The target is the toxin ParE1/3/4 from Bacillota. Its binding site is a largely helical surface, edged by strand residues, where hydrophobic side chains lie among charged ones. The binder is a nanobody. These structures and outcomes are predictions from a computational model, with no experimental check.

Target sequence: MSGHKVVYSEQAEKDLREIYEYIALTLLEPDIAKGQARRIMDAVVKLHHMPLRHQLYEKEPWRSKGLRVLPVDNYLVFYLPVEKQKTVAVVRIMYGGRNVEEQLLRTDTDK

Starting nanobody: QVQLQESGGGLVQPGGSLRLSCAASGTGGIYLTQGWYRQAPGKERELVASIQYNGDTDYAESVEGRFTISRDNVKNTLYLQMNSLKPEDTAMYYCRDNFYYSWGQGTQVTVSS

The predicted pose of the binder on its target:
């Protein structure tokens, strides 16, 4: 079985930082923020193994682009496996109950 | 609020070794990618080595096999072990945290006979 290199896009890094900062600095819960960030990052690490096992996002154009979804608690990690390069690109990380489709529409997924 | 403090630079003869340290504070213990960069006078800053949260490392071709990046997660400190140093390794070395977009102030490494 092959291991995939897992990388974050600049937008995905920003997404994770904003999640951390919201919980830590706006909600004033730094220990909860640390825990949430670690759970997301640990789940993303596991995408190096069998990254095609998670569901495709159901809506176009992302389904046709191969965008897949990894749920972690109340967050969704959106990623693109690039099999020819054995790479998984994490594209977005967002709260699952808010405007997911709208936020995806504003994401540049061209690589 | 995030601060990175490098140390361990100095003057060393060709073939010598140095160990650079970068102590991070204000991060809450969170990182995704950290790395060492260097800049020689008149040249662009270049990546030397990086380490990711998952443990993956990457090295510039010019230093691979000679340099080793590592972390001490308890001390929240990034290291660069530099062996078999050459005059072309002479530069100001900077640590960077990609999650917080933060740079240290740098530590000078000079390799000269």
């Amino acid at each position: 079985m092959s291991g995939h290199k897992v990388v974050y896009s600049e937008q995905a890094e920003k997404d994770l930082r904003e999640i951390y900062e919201y919980i830590a600095l706006t909600l004033l819960e730094p220990d909860i923020a640390k825990g949430q960030a670690r759970r997301i990052m640990d789940a993303v690490v596991k995408l190096h193994h069998m990254p095609l096992r998670h569901q495709l996002y159901e809506k176009e154009p992302w389904r046709s682009k191969g965008l897949r979804v990894l749920p972690v608690d109340n967050y969704l990690v959106f990623y693109l496996p690039v099999e020819k390069q054995k790479t998984v690109a994490v594209v977005r990380i967002m709260y699952g109950g808010r405007n997911v489709e709208e936020q995806l529409l504003r994401t540049d997924t061209d690589k | 609020q995030v601060q990175l403090q490098e140390s361990g630079g100095g003057l060393v003869q060709p073939g010598g070794s140095l160990r650079l340290s970068c102590a991070a504070s204000g991060t809450g213990g969170i990182y995704l990618t950290q790395g060492w960069y260097r800049q020689a006078p008149g040249k662009e800053r270049e990546l030397v080595a990086s380490i990711q949260y998952n443990g993956d490392t990457d090295y510039a071709e010019s230093v691979e096999g000679r340099f080793t990046i590592s972390r001490d997660n308890v001390k929240n400190t990034l290291y660069l072990q530099m062996n078999s140093l050459k005059p072309e390794d002479t530069a100001m070395y900077y640590c960077r945290d990609n999650f917080y977009y933060s740079w240290g102030q740098g530590t000078q490494v000079t390799v000269s006979s």

Numbering is sequential along each chain, and substitutions are always in the binder. Initially, its Ile30 and Leu32 (loop CDR1) and Tyr53 (CDR2) surround target Met41, while its Phe99 and Tyr101 (CDR3) meet target Arg17. Each step is compared with the working design, the best so far.

## Step 1: positions 32 and 99

Changing leucine 32 to tryptophan and phenylalanine 99 to tyrosine ranks far worse. Leu32 normally packs against target Tyr8, Glu13, Leu16 and Met41, and Phe99 against target Leu16 and Arg17. The variant has no reliable placement, perhaps because the larger side chains crowd this patch.

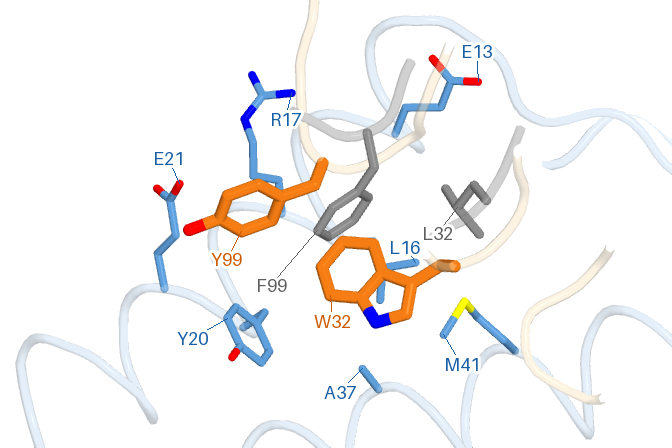
Leucine 32 to tryptophan and phenylalanine 99 to tyrosine near target Leu16 and Arg17, with old side chains gray, new ones orange and target residues blue. The close-ups each come from a single predicted structure, whose polar contacts are dashed; the discussion ignores those that don't recur across predictions.

## Step 2: positions 28, 53, 99 and 100

Glycine 28 to leucine, tyrosine 53 to glutamate, phenylalanine 99 to tyrosine and tyrosine 100 to asparagine bring a large predicted loss. Tyr53 ordinarily lies against target Met41 and Val45 and hydrogen-bonds to target Asp42. Glutamate might repel that aspartate, but with four changes and an uncertain complex, the cause is unresolved.

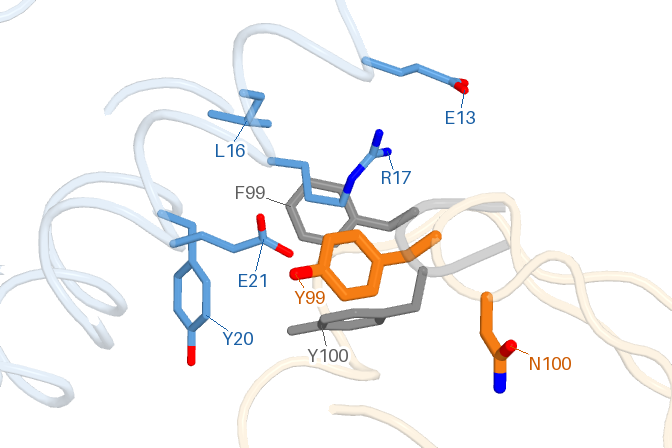
Phenylalanine 99 to tyrosine and tyrosine 100 to asparagine, overlaid on the earlier pose near target Arg17 and Tyr20.

## Step 3: positions 30 and 53

With isoleucine 30 to methionine and tyrosine 53 to leucine, predicted binding is sharply reduced. Ile30 fits among target Tyr20, Lys34, Ala37 and Met41. Both replacements are hydrophobic, yet no dependable arrangement emerges, so shape or the lost tyrosine hydroxyl may matter.

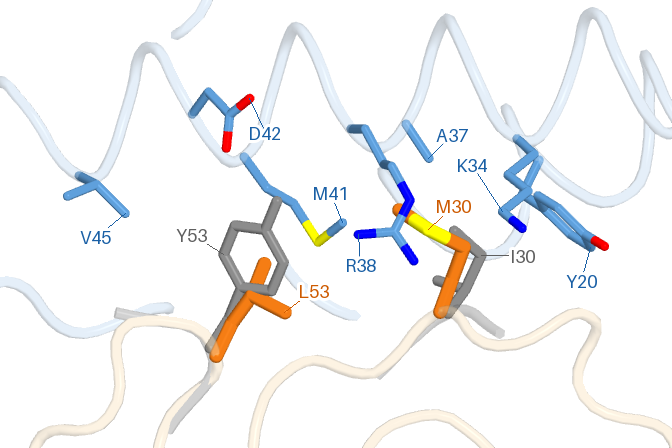
Isoleucine 30 to methionine and tyrosine 53 to leucine, overlaid on the earlier pose around target Met41.

## Step 4: positions 32 and 53

Leucine 32 to arginine and tyrosine 53 to arginine make predicted affinity much lower. Both original residues cover target Met41, and the variant's position is uncertain. Burying charge on that nonpolar surface probably costs more than the nearby acidic residues can repay.

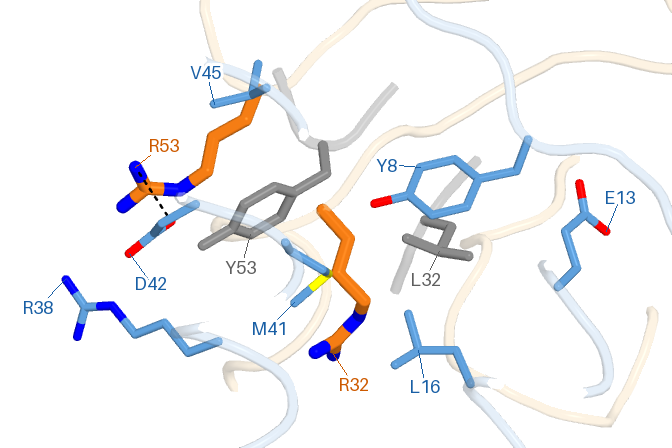
Leucine 32 and tyrosine 53 to arginine, near target Glu13, Met41 and Asp42.

## Step 5: positions 30 and 53

Next come isoleucine 30 to lysine and tyrosine 53 to phenylalanine, which rank far worse. The variant finds no convincing fit. Lysine would bring positive charge near target Lys34, and phenylalanine lacks the hydroxyl to bond with target Asp42. Either could be responsible.

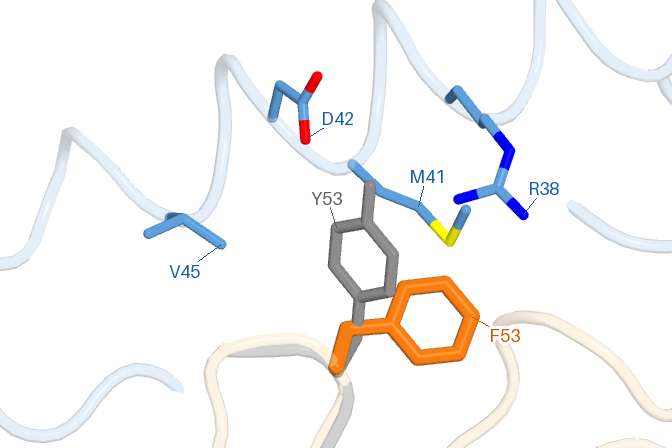
Tyrosine 53 to phenylalanine, overlaid on the earlier pose near target Met41 and Asp42.

## Step 6: positions 98 and 101

Asparagine 98 to serine and tyrosine 101 to serine improve predicted binding. Tyr101 had packed against and hydrogen-bonded to target Arg17, which Ser101 only brushes. Ser98 keeps a slight contact with target Glu13 and adds one with Arg17. These contacts do not explain the gain, though smaller residues may let CDR3 settle more easily. Both serines enter the working design.

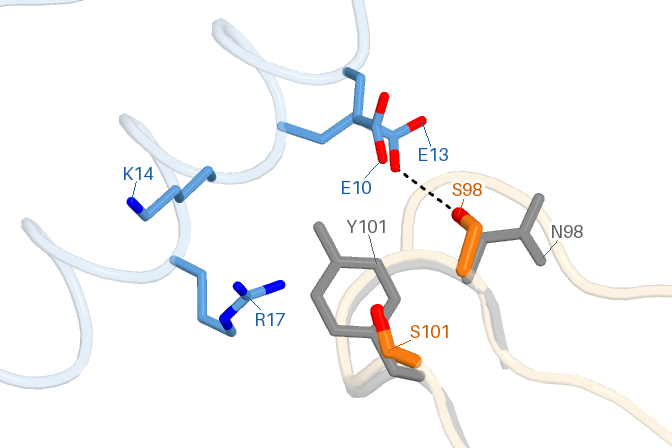
Asparagine 98 and tyrosine 101 to serine, near target Glu13 and Arg17.

## Step 7: positions 32, 58 and 99

Leucine 32 to tryptophan, aspartate 58 to arginine and phenylalanine 99 to tryptophan rank much worse. No trustworthy complex results. Two bulky rings would compete for room around target Leu16, and arginine reverses the charge where Asp58 grazes target Lys5.

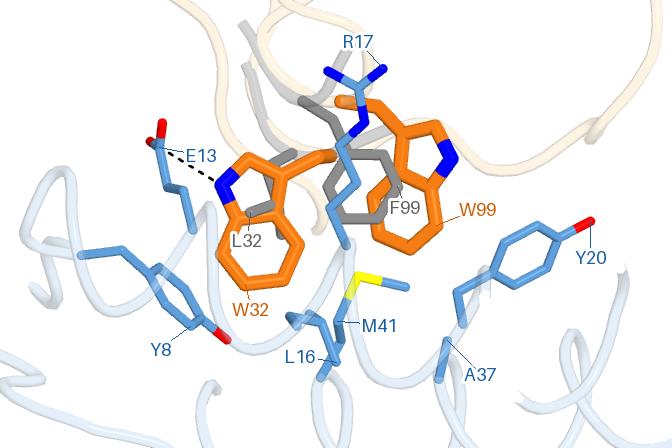
Leucine 32 and phenylalanine 99 to tryptophan, around target Leu16.

## Step 8: positions 30 and 99

Predicted affinity for isoleucine 30 to asparagine with phenylalanine 99 to glutamine is far lower. The binder's placement becomes doubtful. Polar amides are probably poor substitutes for the hydrocarbon covering target Tyr20 and Leu16.

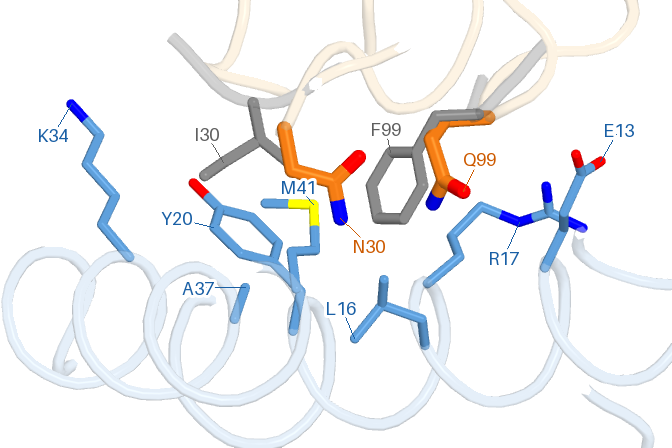
Isoleucine 30 to asparagine and phenylalanine 99 to glutamine, near target Leu16 and Tyr20.

## Step 9: positions 32 and 58

Leucine 32 to phenylalanine and aspartate 58 to phenylalanine give a large predicted loss, with no reliable binding geometry. Asp58 has only a marginal contact, so suspicion falls on position 32, where a flat ring may fit less well than leucine between target Tyr8 and Met41.

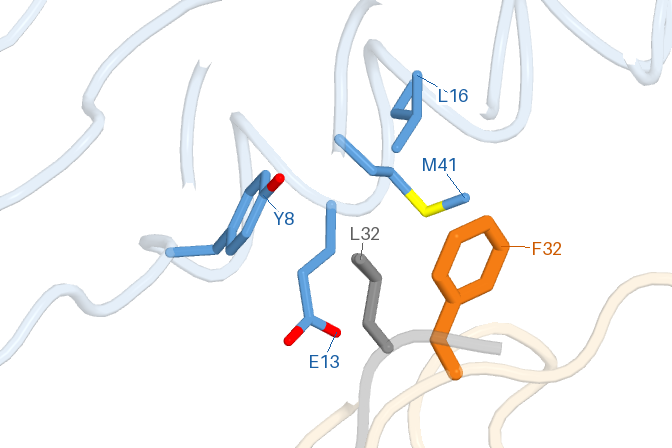
Leucine 32 to phenylalanine, overlaid on the earlier pose near target Tyr8, Leu16 and Met41.

## Step 10: positions 58 and 100

Changing aspartate 58 to valine and tyrosine 100 to proline greatly reduces predicted binding. Val58 loses the slight contact with target Lys5. Tyr100 had skimmed target Arg17 and Tyr20, whereas Pro100 packs on Arg17. These small shifts hardly explain the result, although proline may distort CDR3.

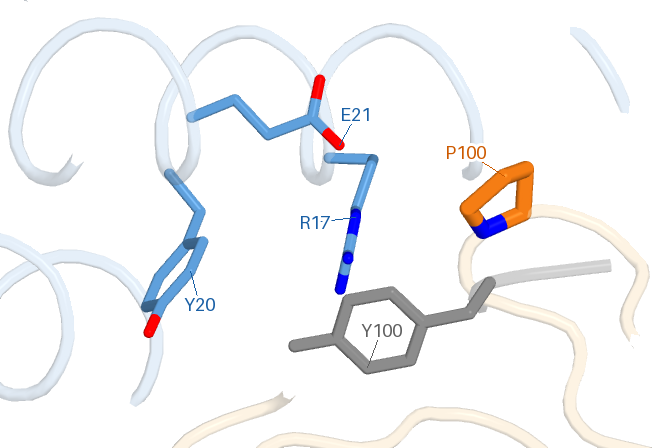
Tyrosine 100 to proline, near target Arg17 and Tyr20.

## Step 11: positions 28, 53 and 54

Glycine 28 to tryptophan, tyrosine 53 to glutamate and asparagine 54 to isoleucine rank worse, despite several new contacts. Trp28 rests on target Tyr20 and makes a backbone hydrogen bond to target Lys34. Ile54 extends its packing from target Val45 to Val6 and Tyr8. Glu53 forms a salt bridge with target Arg38 and still meets Met41, but gives up Val45 and the bond to Asp42. That sacrifice may outweigh the additions.

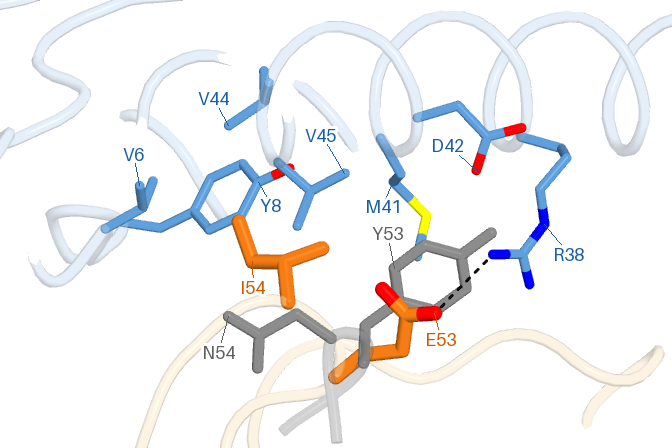
Tyrosine 53 to glutamate and asparagine 54 to isoleucine, near target Arg38, Met41 and Val45.

## Step 12: positions 29, 30 and 99

Glycine 29 to isoleucine, isoleucine 30 to valine and phenylalanine 99 to leucine yield a predicted gain. Ile29 makes a new, light contact with target Lys34. Val30 keeps target Tyr20 and Lys34, trading Ala37 and Met41 for Arg38. Leu99 still covers target Leu16 and Arg17, without the earlier backbone hydrogen bond.

Elsewhere, binder Thr27 reaches target Pro30, the binder's Gly28 backbone bonds to target Tyr20, and binder Thr33 bonds to target Glu13. Smaller hydrophobic residues may let the loops seat better, though no substitution can be credited alone. All three are carried forward.

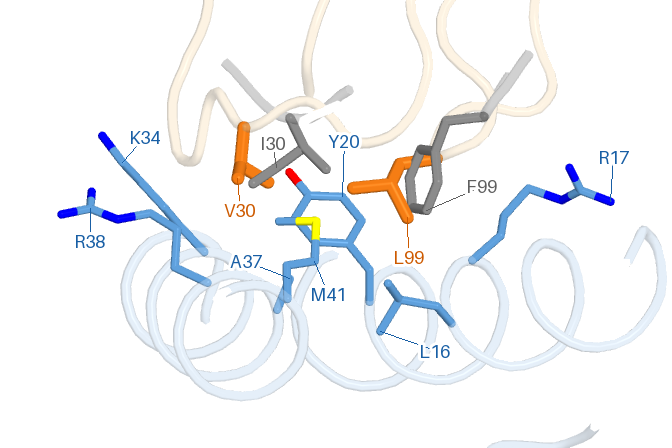
Isoleucine 30 to valine and phenylalanine 99 to leucine, near target Leu16, Tyr20 and Arg38.

## Step 13: positions 28, 98, 99 and 100

Glycine 28 to arginine, serine 98 to arginine, leucine 99 to asparagine and tyrosine 100 to phenylalanine rank far worse. In the working design, the Ser98 backbone bonds to target Arg17 and Tyr100 packs on target Tyr20. The variant has no secure placement, possibly because it adds positive charge beside Arg17 and removes hydrophobic cover from target Leu16.

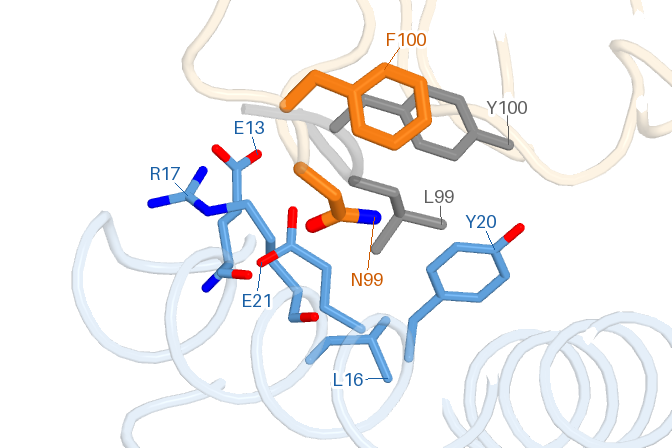
Leucine 99 to asparagine and tyrosine 100 to phenylalanine, overlaid on the earlier pose near target Leu16, Arg17 and Tyr20.

## Step 14: positions 29, 32 and 101

With isoleucine 29 to leucine, leucine 32 to lysine and serine 101 to alanine, predicted affinity is much lower. The complex is again uncertain. Ile29 and Ser101 have little or no target contact, so the likeliest cause is lysine's charge against target Leu16 and Met41.

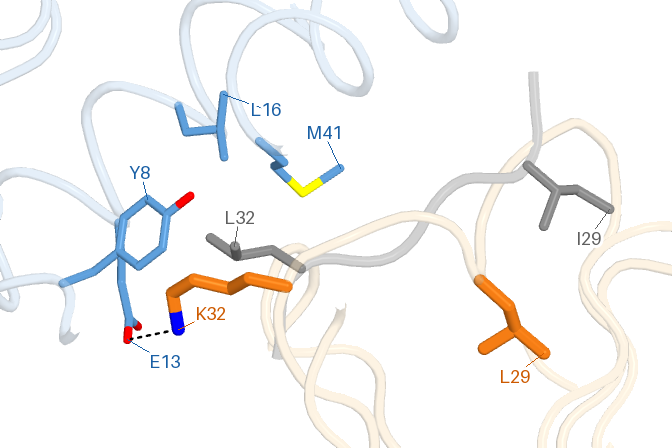
Isoleucine 29 to leucine and leucine 32 to lysine, with target Tyr8, Leu16 and Met41.

## Step 15: positions 30 and 54

Valine 30 to phenylalanine and asparagine 54 to arginine produce a steep predicted loss. Neither new residue can be placed reliably. Asn54 only grazes target Val45, while Val30 nestles among target Tyr20, Lys34 and Arg38, where a ring may be too large.

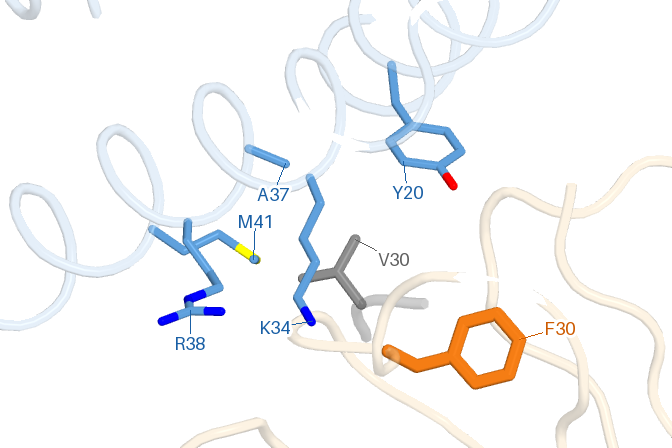
Valine 30 to phenylalanine, overlaid on the earlier pose near target Tyr20, Lys34 and Arg38.

## Step 16: positions 53, 54, 99 and 101

Tyrosine 53 to tryptophan, asparagine 54 to alanine, leucine 99 to phenylalanine and serine 101 to glycine rank much worse, with no credible fit. Phe99 was accommodated earlier, which points tentatively to Trp53. Its larger ring may not reproduce tyrosine's packing on target Met41 and bond to Asp42.

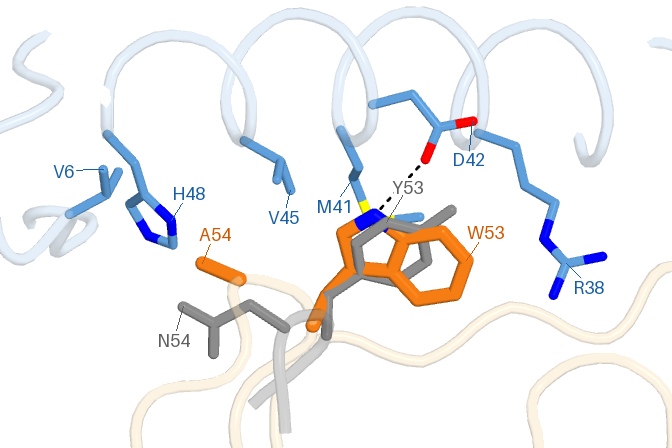
Tyrosine 53 to tryptophan and asparagine 54 to alanine, near target Met41, Asp42 and Val45.

## Step 17: positions 33, 54, 57 and 101

For threonine 33 to serine, asparagine 54 to aspartate, threonine 57 to isoleucine and serine 101 to proline, predicted affinity is higher. Ser33 loses the hydrogen bond to target Glu13, and position 57 still has no steady contact. However, Asp54 sits more firmly on target Val45, Pro101 gains packing on target Arg17, and binder Asp56 forms a salt bridge with target Lys5. These additions may together account for the gain, and all four substitutions are kept.

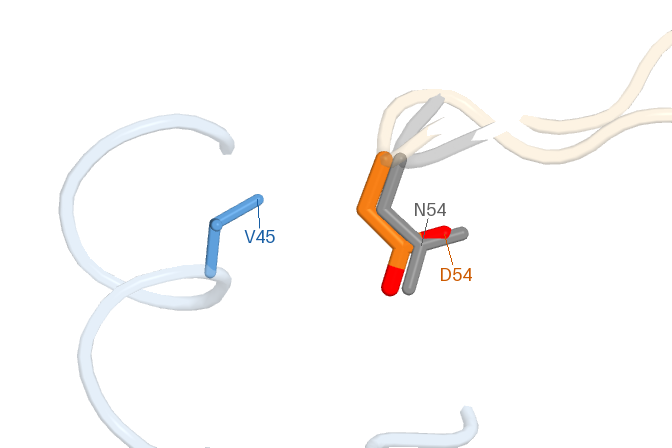
Asparagine 54 to aspartate, beside target Val45.

## What the predictions favor

The design from step 17 is the best overall, ranking far better than the start, with a confidently predicted interface.

Final nanobody: QVQLQESGGGLVQPGGSLRLSCAASGTGIVYLSQGWYRQAPGKERELVASIQYDGDIDYAESVEGRFTISRDNVKNTLYLQMNSLKPEDTAMYYCRDSLYPSWGQGTQVTVSS

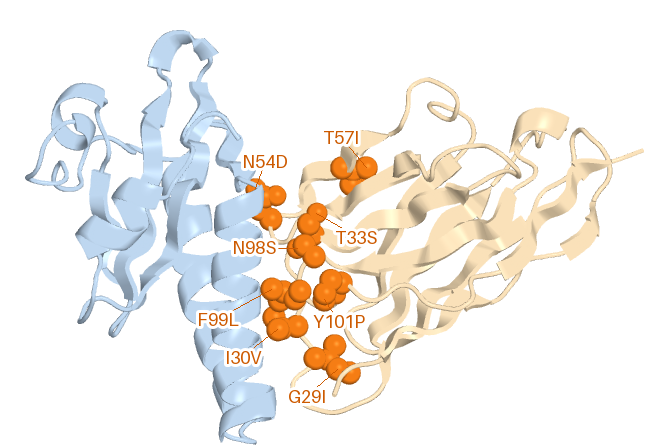
The final complex, with the target pale blue, the binder pale orange and side chains differing from the start as orange spheres.

Because substitutions always come in groups, preferences at single positions are inferences. The predictions favor compact hydrophobic side chains at the center: binder Leu32 against target Tyr8, Leu16 and Met41, binder Leu99 against target Leu16 and Arg17, and a small branched residue such as binder Val30 beside target Tyr20. Binder Tyr53 supplies both a ring for target Met41 and Val45 and a hydroxyl for target Asp42. Every variant replacing Leu32 or Tyr53 ranks worse.

Around this center, the predictions favor backbone hydrogen bonds from binder Gly28 to target Tyr20 and from binder Ser98 to target Arg17, with binder Tyr100 and Pro101 packing on those same target residues, respectively. An acidic binder residue at 56 complements target Lys5. They disfavor extra bulk or charge at binder positions 30 and 32, and polar or oversized residues at 99. Added positive charge near target Arg17 also looks risky, since binder Arg96 already lies close to it.